Engineer: The target is a DUF4333 domain-containing protein from Gordonia, possibly just one domain of it. The site spans strands, a helix and neighboring loops.

Target sequence: MRARIAGGIAAAAVVFAGLTGCSVEASVGGKSVSKSELETKAKAALQPQVNVTFDEFRCQGGLELKTGKTQQCAIQFNNQWQIVNVTATDDDGKFNVKTVPGIVPQPEWAK

Starting nanobody: QVQLQESGGGLVQPGGSLRLSCAASGTTSFGLLMGWYRQAPGKERELVASIDLFGSADYAESVEGRFTISRDNVKNTLYLQMNSLKPEDTAMYYCRDESQKSWGQGTQVTVSS

Modelled complex:
């Protein structure tokens, strides 16, 4: 049984054991999105899931908006970093933003 | 440095429930990953449950299905709902901010039989 996508502190979610992260969908226009726009849009998709402000939200690069293309991002909050994977889910500008459970050292590309 | 204070422990019968709370003090918020640990007499401290900022939780096999970890990021409060308690759950329970590697004083849970 997979964990449901948990929206922020909305405790209606049934938490299942495993490596399930928070997953949300966002969208933009165009054929690709720049690094800075991806950071803005992906951050905006995740912020409503928690009632605090991330200290940093950084991506390694932009994203081609073609199904299956991916980009790695990361959140910094209170001196800890967490990986966020972004995946284009269609060719029309939709993408999924999914946290990877656990903490990591600051990524080199986020320095 | 965050200081952590646990509460909500006590004496409970087998099959009963308790809800533990952990509050942070000072000017800092909880980190990305918070956890509950427990230590029974003569045993090593073990992780019971952890939860990240987004509510993604992981549990020790021995408590899965019976315990639920949650957090309130605005109030900087961590919770552990413990249901269907067993004598083997008897321990001192500690909350931990994994980034700071510091422990609170603990709250005792005793499941009498």
């Amino acid at each position: 049984m997979r964990a449901r996508i948990a929206g922020g502190i909305a405790a209606a979610a049934v938490v299942f054991a495993g490596l399930t992260g928070c997953s949300v969908e966002a969208s933009v226009g165009g054929k690709s999105v720049s690094k800075s726009e991806l950071e803005t849009k992906a951050k905006a998709a995740l912020q409503p899931q928690v009632n605090v402000t991330f200290d940093e939200f950084r991506c390694q690069g932009g994203l081609e908006l073609k199904t299956g293309k991916t980009q790695q991002c990361a959140i910094q909050f209170n001196n800890q970093w967490q990986i966020v994977n972004v995946t284009a889910t269609d060719d029309d500008g939709k993408f999924n933003v999914k946290t990877v459970p656990g903490i990591v050292p600051q990524p080199e590309w986020a320095k | 440095q965050v200081q952590l204070q646990e509460s909500g422990g006590g004496l409970v019968q087998p099959g009963g429930s308790l809800r533990l709370s952990c509050a942070a003090s000072g000017t800092t918020s909880f980190g990305l990953l918070m956890g509950w640990y427990r230590q029974a007499p003569g045993k090593e401290r073990e992780l019971v449950a952890s939860i990240d900022l987004f509510g993604s939780a992981d549990y020790a096999e021995s408590v899965e299905g019976r315990f639920t970890i949650s957090r309130d990021n605005v109030k900087n409060t961590l919770y552990l709902q413990m249901n269907s308690l067993k004598p083997e759950d008897t321990a001192m329970y500690y909350c931990r901010d994994e980034s700071q590697k510091s422990w609170g004083q603990g709250t005792q849970v005793t499941v009498s039989s």

How should I read the outcomes?

Analyst: Every structure and every effect on binding comes from computation rather than measurement. Each variant is compared with the parent sequence, the best design up to that point.

Engineer: What does S50G do? The binder's Ser50, in CDR2, has no steady target contact.

Analyst: It is predicted to improve binding and is kept. The pose shifts: Gly50 grazes target Met1, Phe16 and Leu19, binder Leu33 gains target Val14 and Phe16, and binder Asp52 loses its hydrogen bond to target Gln82. Removing the side chain probably makes room for this hydrophobic loop.

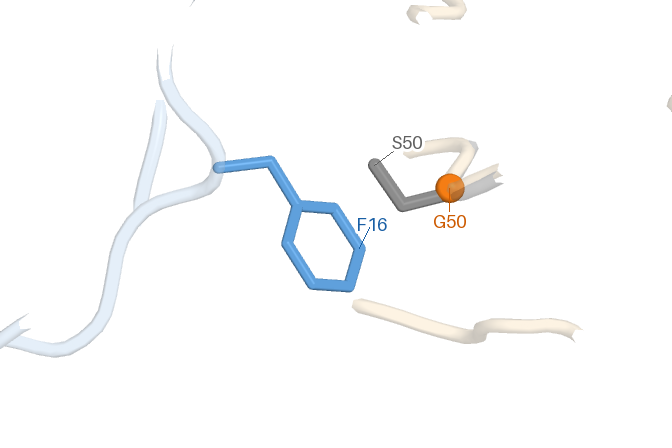
S50G near target Phe16, with the old binder overlaid on the new pose, the old residue gray, the new orange and the target blue. These views use one predicted model apiece and draw its polar contacts as dashes; some don't hold up in repeat predictions, and the text doesn't count them.

Engineer: And S99Q in CDR3? Ser99 rests against target Gln80 and hydrogen-bonds to it.

Analyst: Predicted binding is weaker. Gln99 keeps the packing without the bond, and its longer, flexible side chain may fit less neatly.

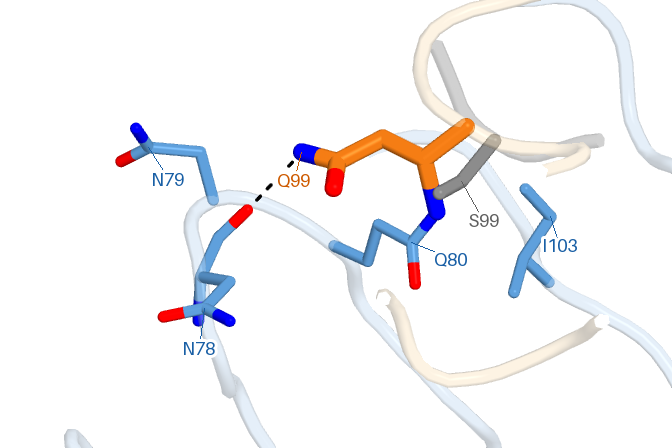
S99Q beside target Gln80 and Ile103.

Engineer: What about L32Y in CDR1? Leu32 contacts target Phe77, Gln80, Trp81 and Ile103, and its backbone hydrogen-bonds to Gln80.

Analyst: It is predicted to impair binding severely. No reliable pose emerges, so I can only suggest that tyrosine's hydroxyl suits this partly hydrophobic patch poorly.

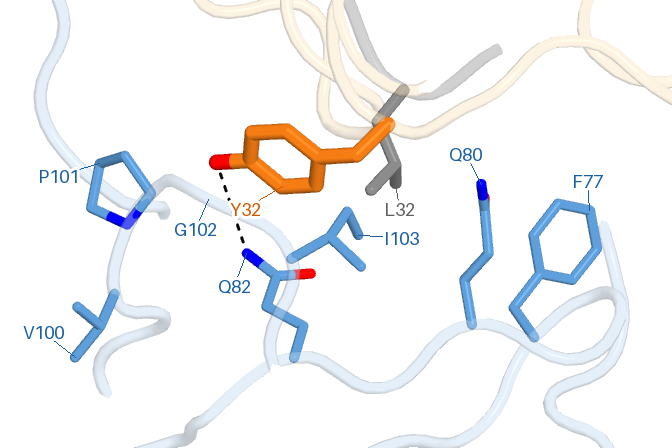
L32Y near target Phe77, Gln80 and Ile103.

Engineer: Suppose F54I and S56N come together. Binder Phe54 sits against target Cys22, Gln49, Val50, Phe54, Ile75 and Thr99, while binder Ser56 hydrogen-bonds to target Thr20.

Analyst: Predicted binding is far weaker, and the binder's placement is uncertain. Losing the ring may leave a hydrophobic pocket underfilled, but the two effects cannot be separated.

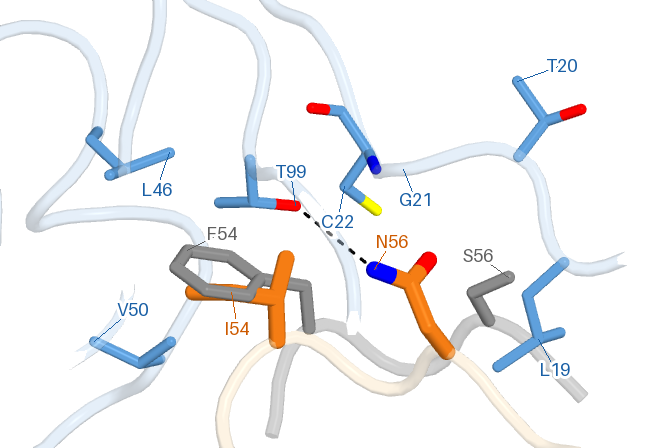
F54I and S56N near target Thr20, Cys22 and Val50.

Engineer: What if S56L alone replaces that serine bonded to target Thr20?

Analyst: Predicted binding is essentially unchanged, so the parent sequence stays. In a shifted pose, Leu56 meets target Pro101, and this nonpolar contact may offset the lost hydrogen bonds.

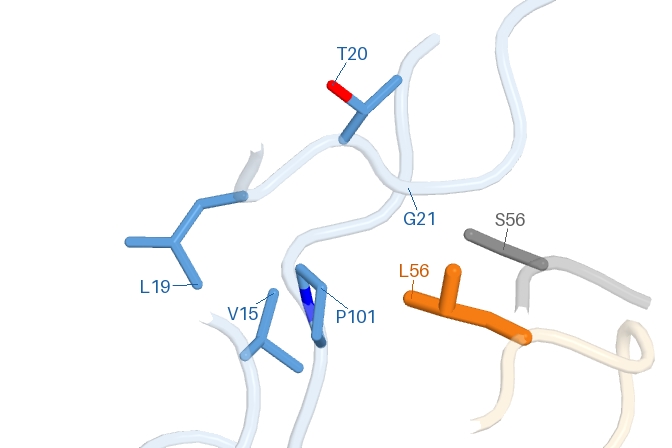
S56L near target Thr20 and Pro101.

Engineer: How does D52N fare? Asp52, in CDR2, now only brushes target Leu19, Thr20 and Gln82.

Analyst: It is predicted to diminish binding sharply, leaving no dependable pose. Such light contacts don't explain that, though the charge might help organize the binder's loop.

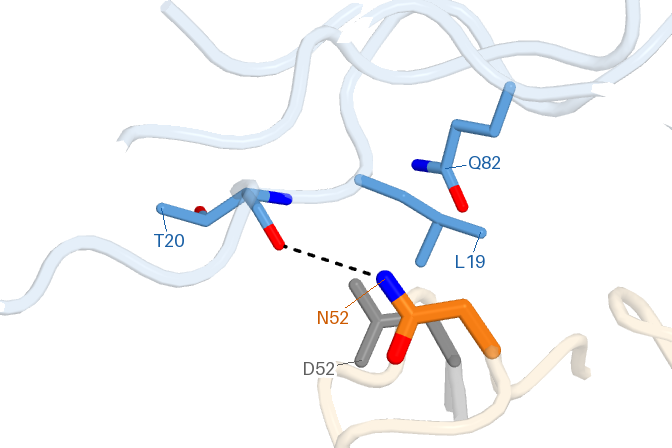
D52N with target Leu19, Thr20 and Gln82.

Engineer: Consider L32F with D58M. Leu32 occupies the patch around target Phe77, and Asp58, in CDR2, lies against target Met1, Gly18 and Leu19.

Analyst: The pair is predicted to boost binding, and both enter the parent sequence. Phe32 retains leucine's contacts and adds target Ile75 and Gln82, while Met58 touches target Phe16, Gly18 and Leu19. The ring probably fills more space, and methionine may suit the oily loop better than a charge does. This variant alone cannot divide the credit.

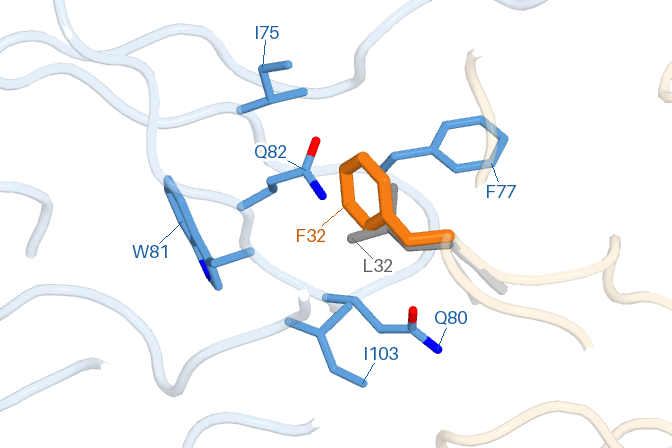
L32F among target Ile75, Phe77, Trp81 and Gln82.

Engineer: What happens with G31Q? Gly31, in CDR1, just grazes target Gln80.

Analyst: Predicted binding is much weaker, with no trustworthy pose. The binder's loop may need glycine's small size or backbone freedom.

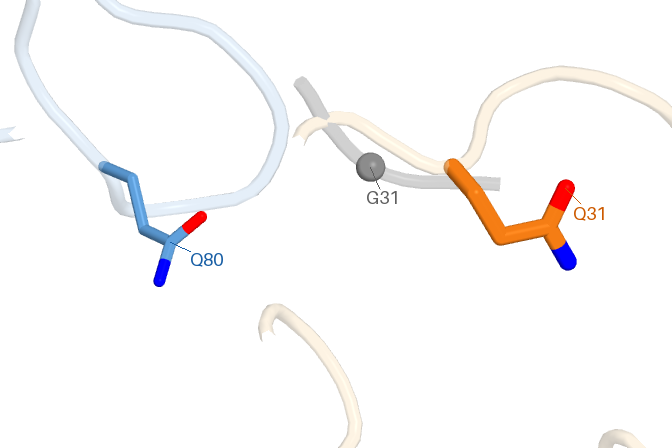
G31Q beside target Gln80.

Engineer: And S56Y, again replacing the serine that hydrogen-bonds to target Thr20?

Analyst: It is predicted to impair binding greatly. Tyr56 lies along target Leu19 through Cys22 without those bonds, while binder Leu33 loses target Val14 and binder Met58 loses target Gly18. Since leucine gives up the same bonds harmlessly, the ring's bulk is the likelier problem.

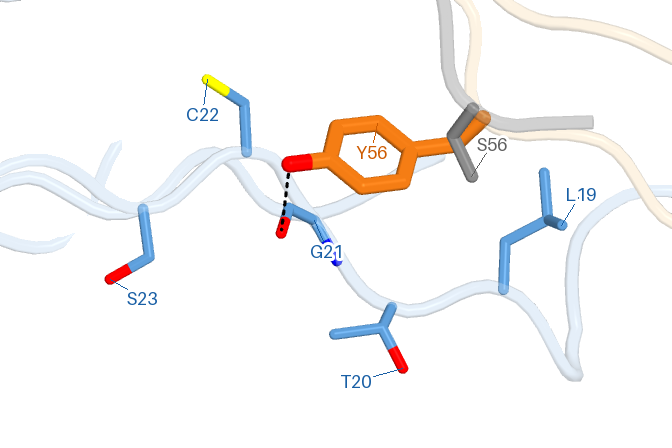
S56Y along target Leu19 through Ser23.

Engineer: Leu33, in CDR1, contacts target Val14, Val15 and Phe16. What does L33F do?

Analyst: Predicted binding becomes far weaker. Phe33 keeps target Phe16 but otherwise meets Leu19 and Pro101 through Ile103, and binder Phe32 and Ser56 lose their hydrogen bonds to the target. The larger side chain seems to unsettle its neighbors.

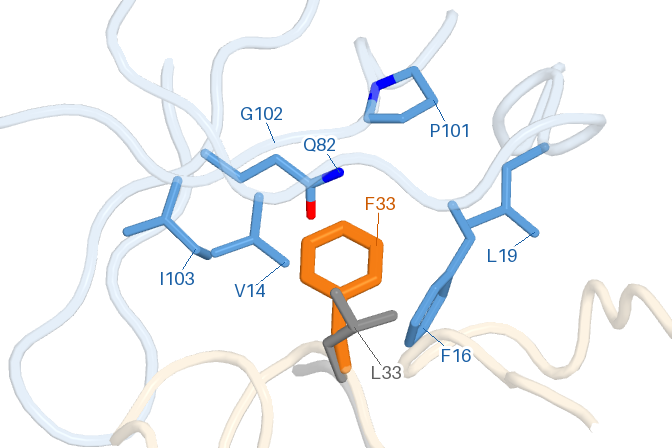
L33F near target Phe16, Leu19 and Ile103.

Engineer: How about G35F with M58W? Gly35, in CDR1, skims target Phe16, and Met58 contacts target Phe16, Gly18 and Leu19.

Analyst: Together they are predicted to diminish binding. Phe35 finds no steady partner, while Trp58 touches target Ile5, Phe16 and Leu19. The pose shifts and binder Leu47 loses target Phe16, so either ring may crowd the loop.

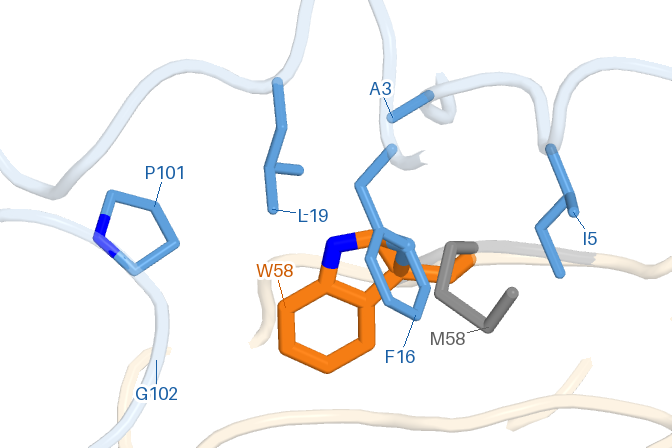
M58W near target Ile5, Phe16 and Leu19, with the old binder overlaid on the new pose.

Engineer: Back at Ser99, which touches and hydrogen-bonds to target Gln80, what does S99H give?

Analyst: Stronger predicted binding, so it joins the parent sequence. His99 rests on target Gln80 without the bond, and binder Leu33 gains target Ile103. The bond therefore looks dispensable, and a compact ring may pack better here than glutamine.

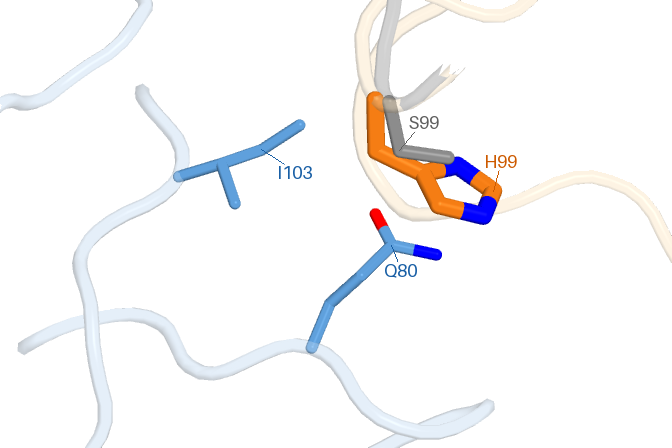
S99H with target Gln80 and Ile103.

Engineer: What about reverting with F32L alone? Phe32 contacts target Ile75, Phe77, Gln80, Trp81 and Gln82.

Analyst: Predicted binding is much weaker. Leu32 keeps the backbone hydrogen bond and touches target Ile103, but misses Ile75 and Gln82. This isolates the value of phenylalanine, probably its longer reach.

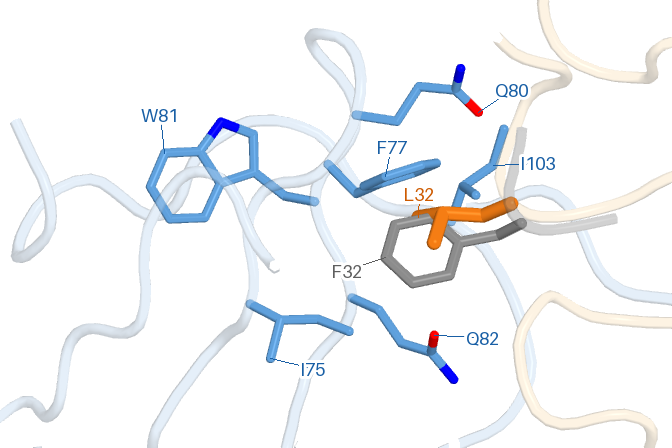
F32L among target Ile75, Phe77 and Gln82.

Engineer: And L33R? Leu33 now touches target Val14, Val15, Phe16 and Ile103.

Analyst: It is predicted to impair binding heavily, and the binder cannot be placed with confidence. Burying a charge among those nonpolar residues is probably costly.

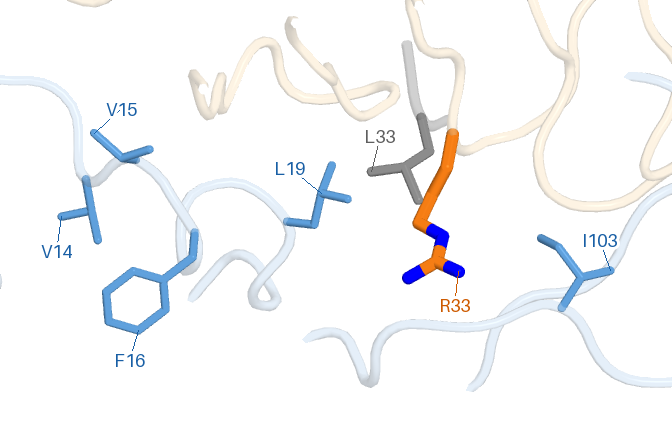
L33R near target Val14, Val15, Phe16 and Ile103.

Engineer: Suppose F32L comes with G50S. Phe32 fills the patch around target Phe77, and Gly50 lightly touches target Phe16 and Leu19.

Analyst: Predicted binding is far weaker. The pose shifts, Leu32 loses the backbone hydrogen bond and some packing, and Ser50 makes no lasting contact. Binder Leu33 and Leu47 lose target Val14 and Phe16, respectively, consistent with glycine making room for that loop.

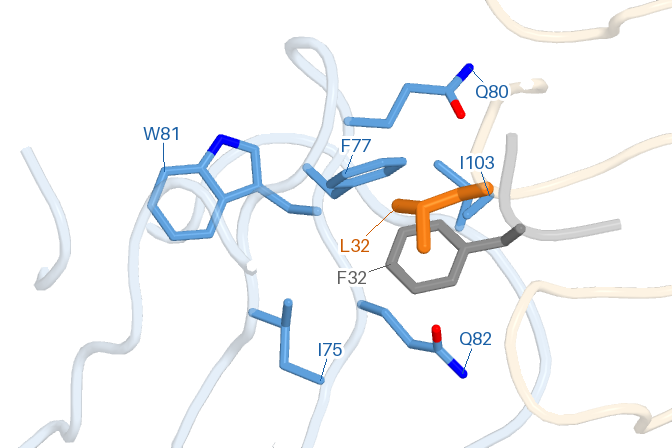
F32L with target Phe77, Gln80 and Ile103.

Engineer: What does F30L do? The backbone of Phe30, in CDR1, hydrogen-bonds to target Asn78.

Analyst: It is predicted to diminish binding. Leu30 merely brushes target Phe77 and Asn78, and binder Phe32 loses target Trp81. The original ring may help hold CDR1 in shape.

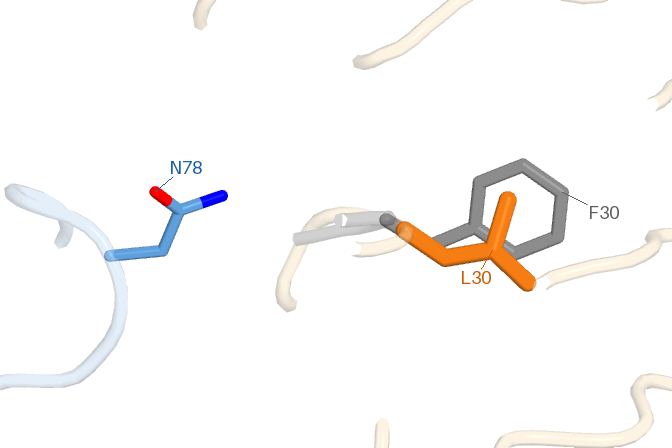
F30L beside target Asn78.

Engineer: And F32S, replacing the ring that spans target Ile75, Phe77 and Gln80 through Gln82?

Analyst: Predicted binding is greatly weakened. Ser32 retains only the backbone hydrogen bond to target Gln80, which suggests that side-chain packing supplies much of this position's value.

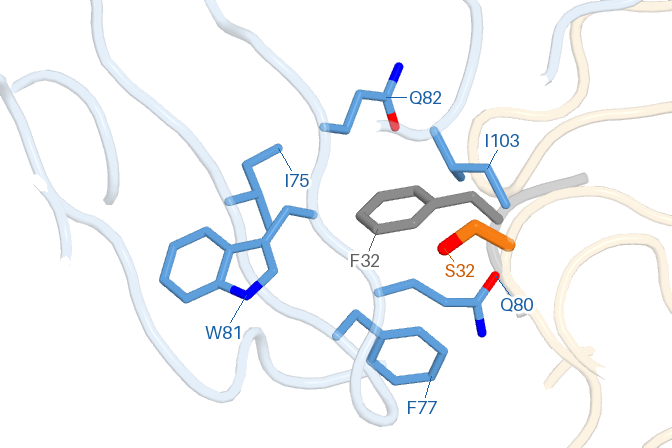
F32S near target Ile75, Phe77 and Gln80.

Engineer: Take F54L with H99N. Binder Phe54 sits in the pocket around target Val50, and His99 leans on target Gln80.

Analyst: This variant is predicted to impair binding severely. Leu54 keeps target Cys22, Val50 and Thr99 but loses the target's Gln49, Phe54 and Ile75, while Asn99 hydrogen-bonds to target Gln80. An underfilled pocket is plausible, although neither substitution is isolated.

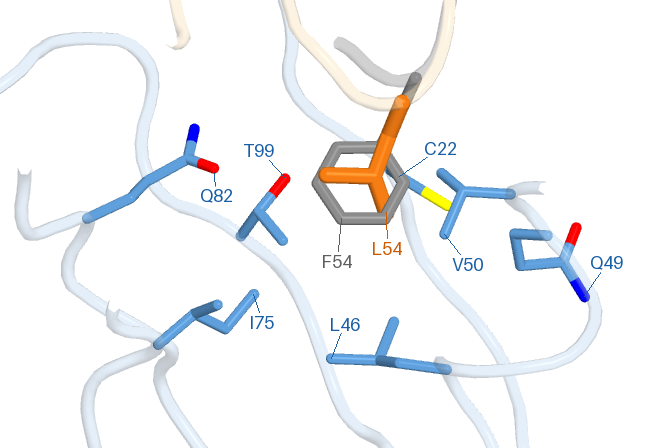
F54L among target Cys22, Gln49, Val50 and Ile75.

Engineer: What about F32L with H99D? Both old residues touch target Gln80, and Phe32 also covers the patch around target Phe77.

Analyst: Predicted binding is much weaker. Leu32 loses packing and its backbone hydrogen bond, while Asp99 contacts target Gln80 and Ile103. F32L alone could account for a large loss, so aspartate's share is unclear.

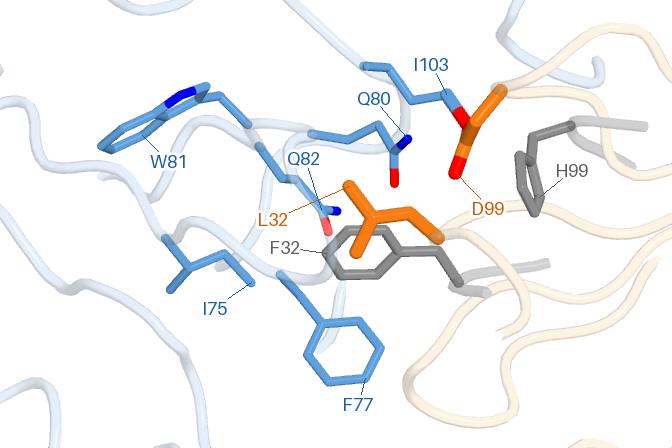
F32L and H99D near target Phe77, Gln80 and Ile103.

Engineer: Which design comes out best overall?

Analyst: The one carrying S50G, L32F, D58M and S99H. Its predicted binding is far stronger than the starting nanobody's, and its interface is modelled with confidence.

Final sequence: QVQLQESGGGLVQPGGSLRLSCAASGTTSFGFLMGWYRQAPGKERELVAGIDLFGSAMYAESVEGRFTISRDNVKNTLYLQMNSLKPEDTAMYYCRDEHQKSWGQGTQVTVSS

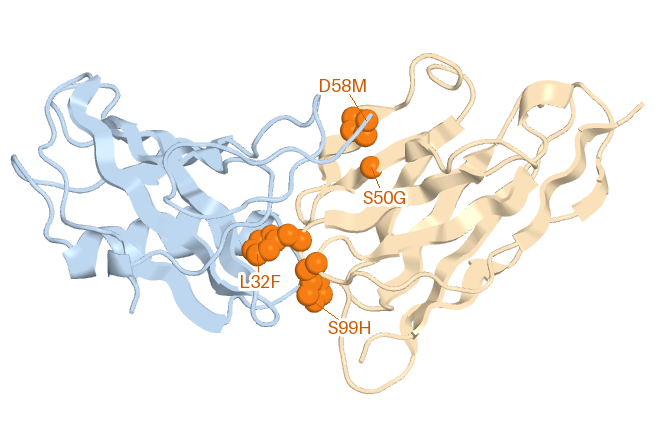
The final complex, with the target pale blue, the binder pale orange and the side chains that differ from the start as orange spheres.

Engineer: So what does this target want from a binder?

Analyst: The predictions favor closely fitted hydrophobic packing. Binder position 32 does best with phenylalanine against the target's strands, ahead of leucine, tyrosine or serine. Phenylalanine also seems preferred at binder position 54, though that evidence comes from paired substitutions. The target loop around Phe16 suits binder Leu33 and Met58, with Gly50 leaving room, although methionine's own contribution is unresolved. Target Gln80 favors histidine at binder position 99.

They also favor keeping binder Phe30, Gly31 and Asp52, while position 56 accepts serine or leucine. They argue against arginine or phenylalanine at 33, tyrosine at 56, and large rings at 35 and 58 together, where new contacts appear to cost existing ones.